User: How does this 83-residue minibinder sit on its target, a DUF4332 domain-containing protein from Actinomycetes?

Target: MSNVDAAVSRSCEMAHVENDLARIKGIGPKHAEVLKSIGVDSVKELRHRNAEKLKEMIETRHGKVIGLSVAECEDWISQAKALDS

Starting design: SPITDKIVSKIKKIINKIKKKVKKPEDKKKLEKAEKKAEKEPTKKVMLDAIQTMVDIIDEAGLDDELMDEVVEVKVLVKENLP

The predicted pose of the binder on its target:
């Protein structure tokens, strides 16, 4: 019983950590998939982006993404710069 | 293969740009080692390891955002074209 409980708890933590981008508020599963498709897999990579260029790179690959704005990209990048600093 | 050779060439070009900008000899040595390994063993794993080395050094040294853009683009090529 105790070993099973520990295994379940650890599985939940591993699923959460697998998506490094989920540490950014406003990046849901769909946003994370979009970012990964252009090679941005982590907070470390995200914080080096320029918001206008990031939006452009996304649109080049996916076309217009409804609800995606430079302001949202700026917010994500700002959060990324504050993390792990 | 032609796609593998193209990707190795891109990695070498980016590594050369990073080497010109880093100050620490250990960073240059890490980049040279990653380059040689990717030339010798151009597998997906080795290329992604080299890419991670470049990402880490660009981040730690605070280098140009354009260098990170180039590295990230090569990562997409590796993921899409290599098993």
């Amino acid at each position: 019983m105790s070993n099973v409980d520990a295994a379940v708890s650890r599985s939940c933590e591993m699923a959460h950590v697998e998506n490094d981008l989920a540490r950014i508020k406003g990046i849901g599963p769909k946003h994370a998939e979009v970012l990964k498709s252009i090679g941005v897999d982590s907070v470390k990579e995200l914080r080096h982006r320029n918001a206008e260029k990031l939006k452009e790179m996304i649109e080049t690959r996916h076309g217009k993404v409804i609800g995606l704005s430079v302001a949202e990209c700026e917010d994500w990048i700002s959060q990324a710069k504050a993390l792990d600093s | 293969s032609p796609i593998t050779d193209k990707i190795v060439s891109k990695i070498k070009k980016i590594i050369n740009k990073i080497k010109k900008k880093v100050k620490k000899p250990e960073d240059k040595k890490k980049l040279e080692k990653a380059e040689k390994k990717a030339e010798k063993e151009p597998t997906k794993k080795v290329m992604l390891d080299a890419i991670q080395t470049m990402v880490d050094i660009i981040d730690e040294a605070g280098l140009d955002d354009e260098l990170m853009d180039e590295v990230v683009e090569v990562k997409v090529l590796v993921k899409e074209n290599l098993p």

Advisor: It uses its third and fourth helices. On helix 3, V55 rests against the target's K44 and E45, D56 forms a salt bridge with K44, and D59 engages the target's K44, R47 and H48.

On helix 4, D65 and M68 lie against target H48, V72 against G39, and V76 against I38. The binder's acidic E66, D69 and E80 pair with the target's K53, R49 and R61, respectively. Its K75 and K79 both reach target D41, and K75 also holds E45 and the backbone of G39.

All structures and outcomes here are computed predictions, with no experimental testing behind them.

User: What happens with M68H and K79P in the binder?

Advisor: Predicted affinity falls sharply. M68 originally touches target H48 and K79 pairs with target D41, but the variant has no reliable placement. Proline may disrupt helix 4 as well as removing a charge, though its effect cannot be separated from the histidine's. The start remains the running best.

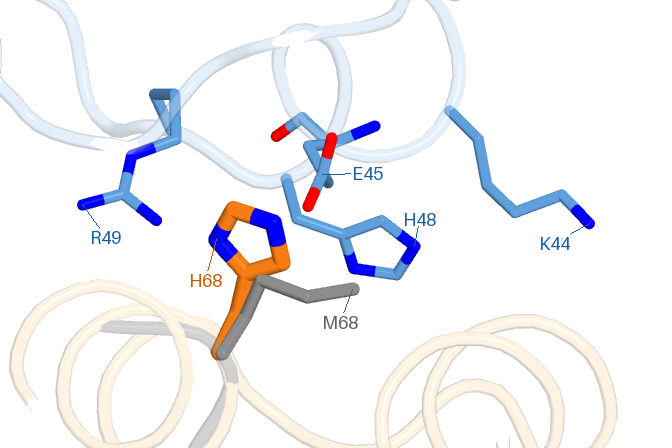
M68H is overlaid on the earlier pose, with the old side chain gray, the new one orange, and target K44, E45, H48 and R49 blue. The close-ups each come from a single predicted structure, whose polar contacts are dashed; the text goes by what most predictions agree on, which may be fewer bonds.

User: And V55N with D56Y, on helix 3?

Advisor: The modelled interface deteriorates badly, so neither is kept. N55 hydrogen-bonds to target E45 but lacks valine's contact with K44, and Y56 only grazes the lysine that aspartate pairs with. The new hydrogen bond apparently cannot make up for the looser hold on target K44.

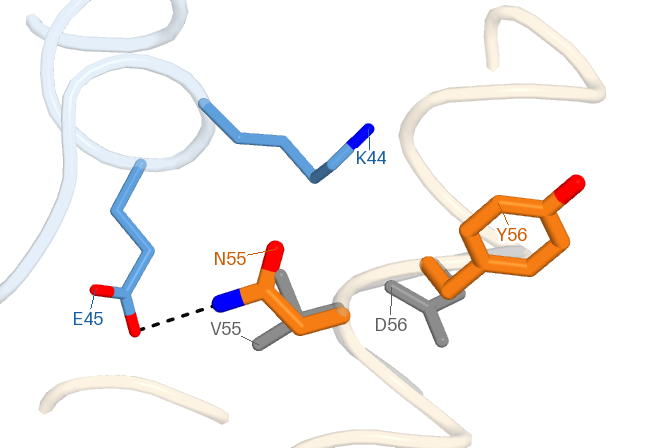
V55N and D56Y appear beside target K44 and E45.

User: What about D59N and D69E?

Advisor: Predicted affinity drops steeply, and the pair is discarded. In the running best, D59 bridges to target R47 and hydrogen-bonds to H48, while D69 pairs with target R49. The variant's contacts are too uncertain to read. One mutation removes a charge and the other moves one outward, and this result alone cannot assign blame.

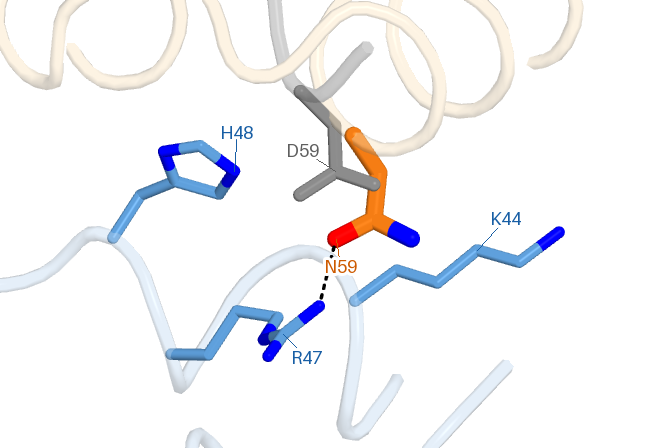
D59N is shown with target K44, R47 and H48.

User: How do D59E and L63Y fare?

Advisor: They bring a large fall in predicted affinity and are left behind. D59E lengthens the acid facing target R47, and L63Y puts a ring on a loop position that just brushes target H48. Either could crowd this patch, but no dependable pose emerges to show it.

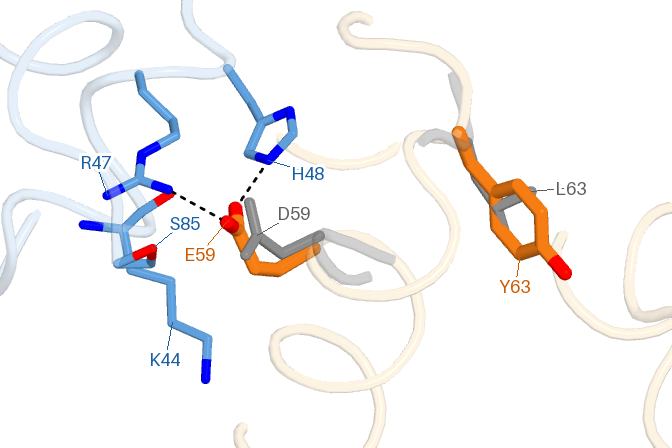
D59E and L63Y are drawn with target K44, R47, H48 and S85.

User: What do D56E and D69N do?

Advisor: Predicted affinity is about the same, and the start stays the running best. N69 replaces the salt bridge to target R49 with a hydrogen bond and packing. E56 hardly reaches target K44, and binder V55 loses that contact too. Neither original salt bridge seems indispensable.

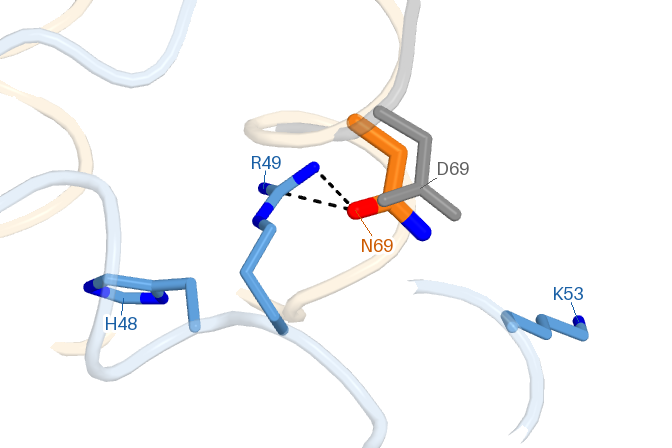
D69N is shown near target H48, R49 and K53.

User: What if helix 4 takes two arginines, D69R and K75R?

Advisor: The modelled interface deteriorates severely, and both are dropped. D69R turns the partner of target R49 into a like charge, inviting repulsion. K75R puts a broader head group where lysine fits among target G39, D41 and E45. Either could be responsible, and the variant cannot be positioned well enough to check.

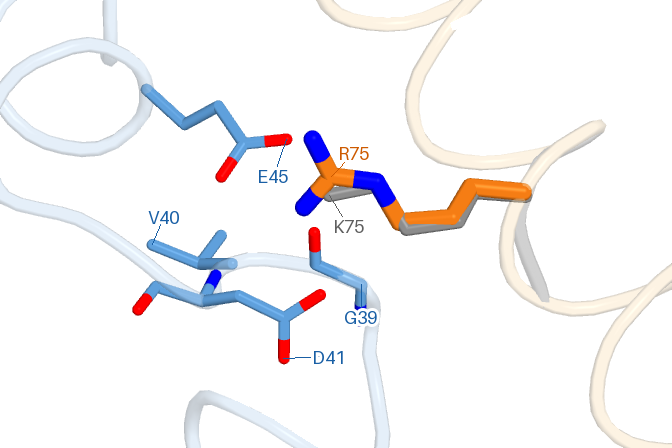
K75R is superimposed on the earlier pose beside target G39, V40, D41 and E45.

User: And D69E alone?

Advisor: Predicted affinity rises greatly, making this the running best. Where aspartate bridges to target R49, glutamate lies along R49 and pairs with target K53. Its extra methylene probably gives this helix 4 position the reach to use both. That also points to D59N as the problem in the earlier pairing, presumably because a neutral amide cannot form a salt bridge with target R47.

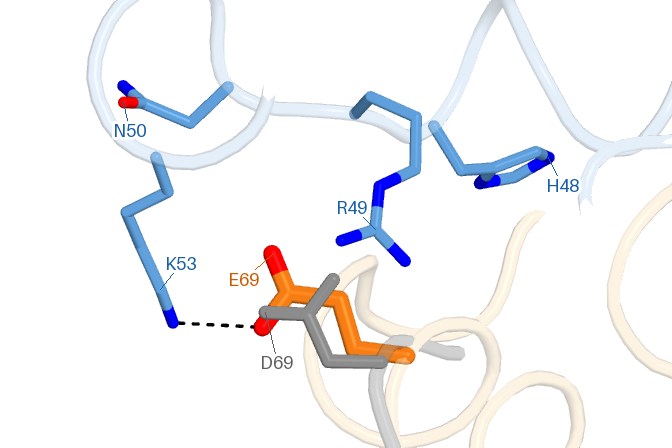
D69E appears among target H48, R49, N50 and K53.

User: What does V76I do, further along helix 4?

Advisor: It leaves predicted affinity essentially level, so valine stays. Both side chains rest against target I38. Isoleucine keeps the branched, hydrophobic character that seems to suit this neighbour, and its extra carbon finds no new partner.

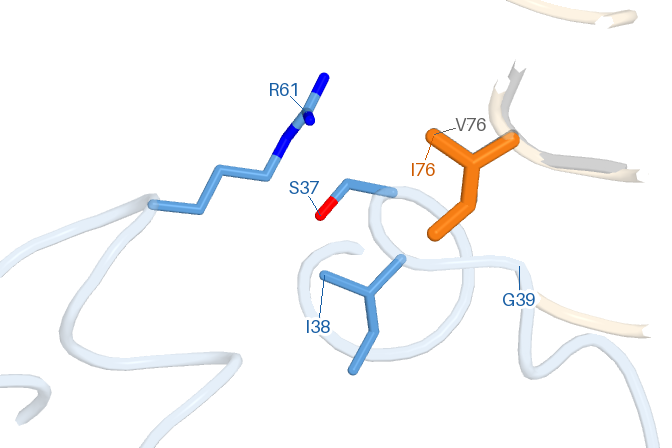
V76I is drawn with target S37, I38, G39 and R61.

User: How about E39T with E80D?

Advisor: The modelled interface improves, and both join the running best. Binder position 39, on helix 2, has no lasting contact with the target as either residue. On helix 4, D80 keeps the salt bridge that glutamate makes with target R61. A shorter acid might hold that pairing with less freedom to lose, but the contacts do not explain the gain or show which mutation supplies it.

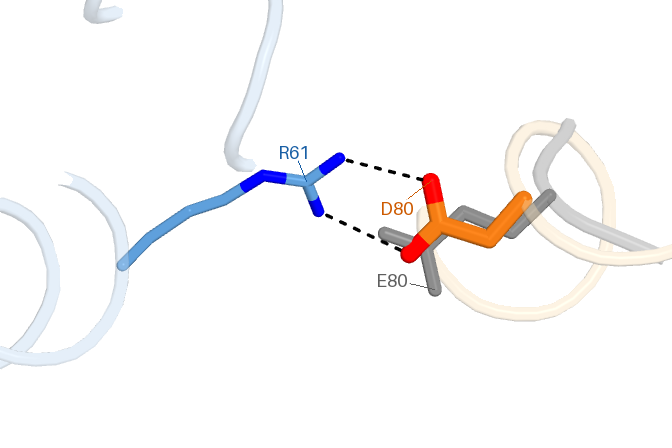
E80D is shown facing target R61.

User: What comes of V72F and E73R?

Advisor: Predicted affinity falls a long way, and neither is retained. In the running best, V72 sits against target G39 and E45; phenylalanine leaves G39 and spreads across E45, H48 and R49. R73 loses glutamate's faint touch on target M57.

Binder D59 gains packing against target H48, but V55, D65 and E69 lose theirs against target E45, H48 and R49, respectively. The ring may be displacing its neighbours, although the charge reversal at 73 could contribute.

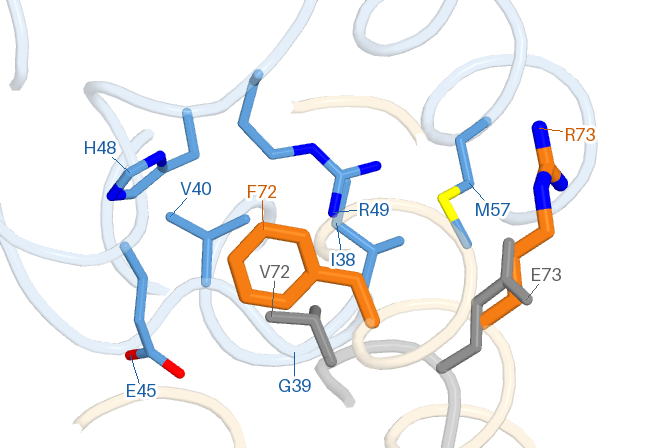
V72F and E73R appear with target I38, G39, E45, H48, R49 and M57.

User: And D64P with V72A?

Advisor: Predicted affinity rises, so the running best takes on both. A72 keeps valine's contact with target G39 and gives up the one with E45. A small side chain may let helix 4 settle more comfortably there. Binder position 64 makes no consistent target contact before or after, though proline could stiffen the loop between the two contacting helices. The credit could belong to either.

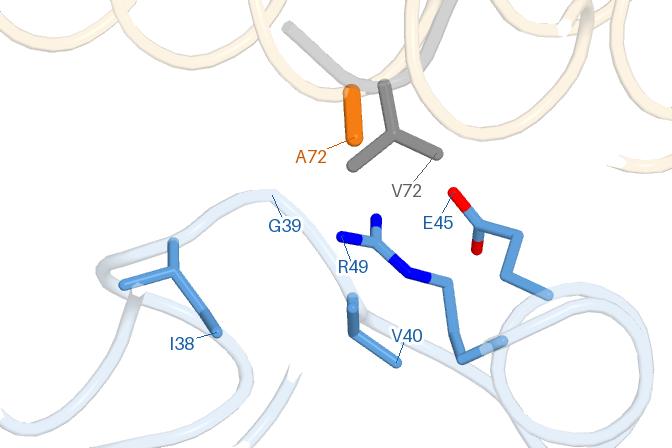
V72A is shown beside target I38, G39, V40, E45 and R49.

User: What is the effect of V55K and I58R on helix 3?

Advisor: The modelled interface deteriorates drastically, and the running best is unchanged. V55 ordinarily lies against target K44 and E45, while I58 just skims H48; where their replacements sit is unclear. Two long, positive side chains are plausibly unwelcome near target K44 and R47.

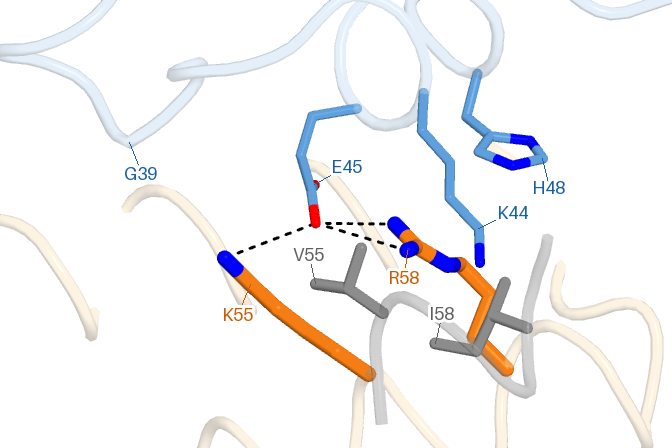
V55K and I58R are drawn near target G39, K44, E45 and H48.

User: How does the variant with I58L and D59L do?

Advisor: Its predicted affinity is far lower, and it is set aside. L59 still touches target K44 but cannot make aspartate's salt bridge to R47 or hydrogen bond to H48. L58 loses isoleucine's marginal contact with that histidine. Binder V55 and D56 also let go of target K44, and K79 loses a hydrogen bond to the backbone of target K36. Together with D59N, this suggests that D59 anchors helix 3, though I58L is not tested separately.

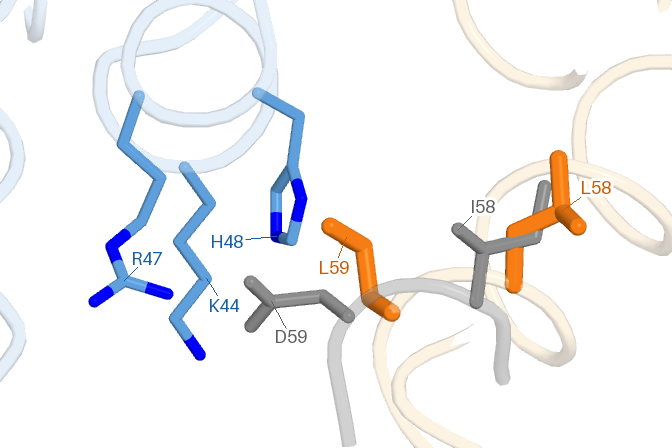
D59L and I58L appear alongside target K44, R47 and H48.

User: What about M68I and V76F?

Advisor: Predicted affinity falls heavily, so neither carries forward. M68 spans target E45 and H48 in the running best, whereas the shorter, branched isoleucine reaches only H48. F76 trades valine's contact with target I38 for one with R61, and binder D80 loses its salt bridge to that arginine. The ring may be intruding on the charge pair while position 68 covers less surface.

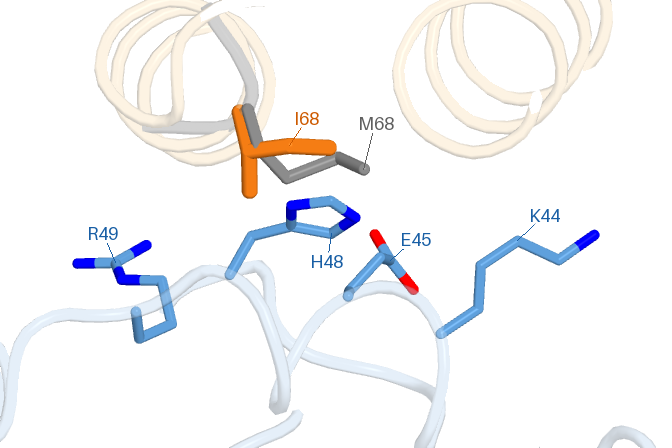
M68I is shown with target K44, E45, H48 and R49.

User: And A72S by itself?

Advisor: There is little change in predicted affinity, and alanine remains. Serine preserves the contact with target G39 and adds hydrogen bonds to its backbone and to target R49. Those bonds may only repay the cost of taking a hydroxyl out of water.

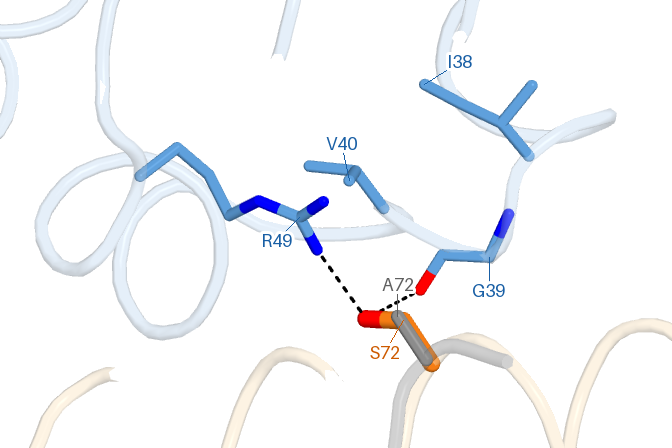
A72S is drawn among target I38, G39, V40 and R49.

User: How does V76I behave on the present running best?

Advisor: The modelled interface again holds roughly steady, and the mutation is not adopted. Isoleucine meets target I38 just as valine does. The same outcome in two backgrounds suggests that this position tolerates one more carbon without benefiting from it.

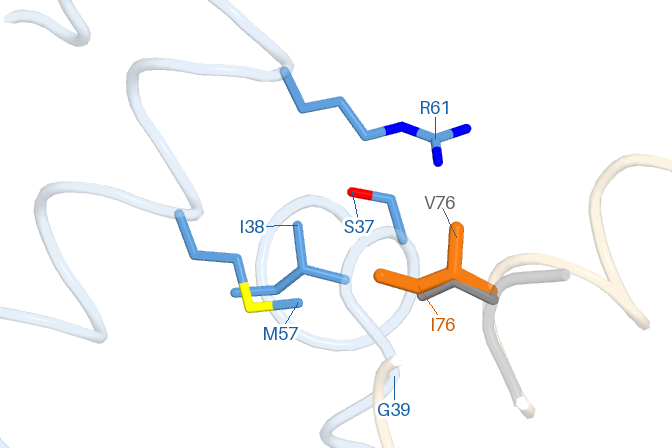
V76I appears near target S37, I38, G39, M57 and R61.

User: What happens with V55H and V76Y?

Advisor: A steep fall in predicted affinity follows, so both valines stay. H55 retains the contacts with target K44 and E45, and Y76 keeps target I38 while adding packing and a hydrogen bond to R61.

Elsewhere, binder D56 and D59 lose their hold on target K44, and E69 exchanges its bridge to target K53 for one to R49 and a hydrogen bond to the backbone of N50. The larger rings may shift the binder enough to outweigh their local gains.

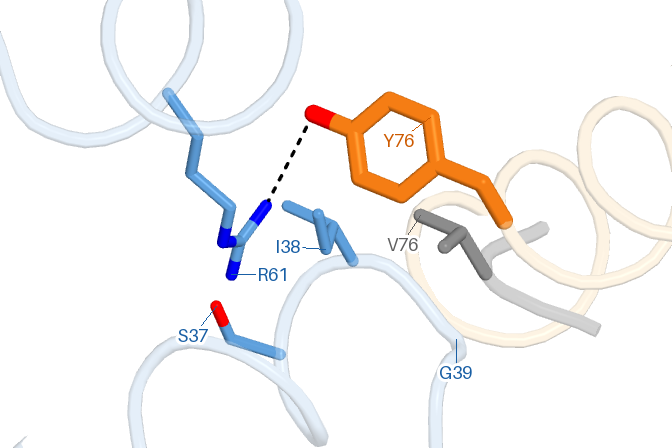
V76Y is shown beside target S37, I38, G39 and R61.

User: And E69A with K75Q?

Advisor: The modelled interface deteriorates greatly, and the pair is rejected. Alanine lacks the length and charge with which E69 engages target R49 and K53. Neutral glutamine cannot reproduce the salt bridges from K75 to target D41 and E45. Losing both charges is a likely cause, but the variant yields no trustworthy pose, and the two effects cannot be separated.

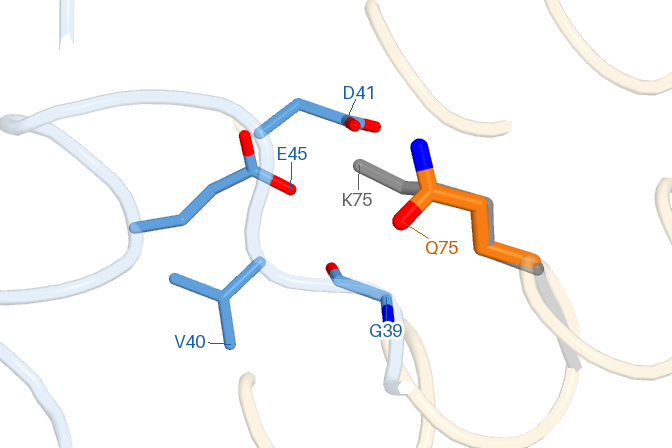
K75Q is laid over the earlier pose with target G39, V40, D41 and E45.

User: Which design is best overall?

Advisor: The one carrying E39T, D64P, D69E, V72A and E80D. Its predicted affinity is far above that of the start, and its interface is modelled with confidence.

Final design: SPITDKIVSKIKKIINKIKKKVKKPEDKKKLEKAEKKATKEPTKKVMLDAIQTMVDIIDEAGLPDELMEEVAEVKVLVKDNLP

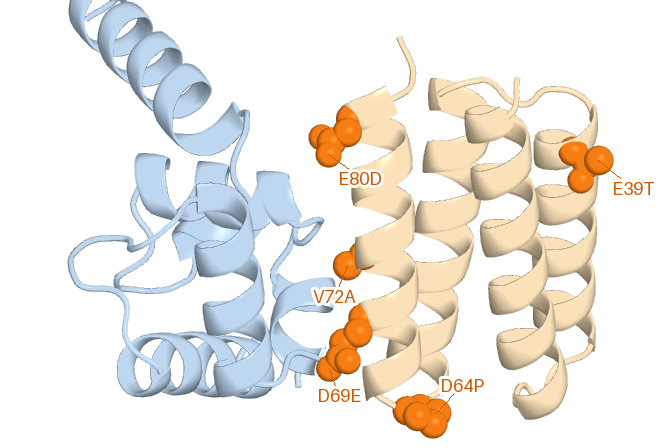
The whole final complex has the target in pale blue and the binder in pale orange, with side chains that differ from the start as orange spheres.

User: So what does this target want from a binder?

Advisor: The predictions favor well-placed acids facing its basic side chains. On helix 3, that means aspartate at 59, against target R47 and H48; the bridge from binder D56 looks less essential. On helix 4, it means glutamate at 69, long enough to lie along target R49 and reach K53, and an acid at 80 for target R61. The target's acidic D41 and E45 are met by lysine at binder position 75, with K79 supporting it at D41, though those lysines are only ever changed alongside other residues.

Between the charges, the predictions favor modest nonpolar side chains: valine at 55 against target K44 and E45, methionine at 68 across E45 and H48, and valine or isoleucine at 76 against I38. Position 72, over target G39, does well with something small, either alanine or serine.

They argue against removing the charge at 59. With less certainty, because the mutations come in pairs, they also argue against aromatic rings at 72 or 76, positive charges at 55, 58 or 69, and proline within helix 4. Extra contacts are not enough to raise predicted affinity, especially when existing ones are lost in exchange.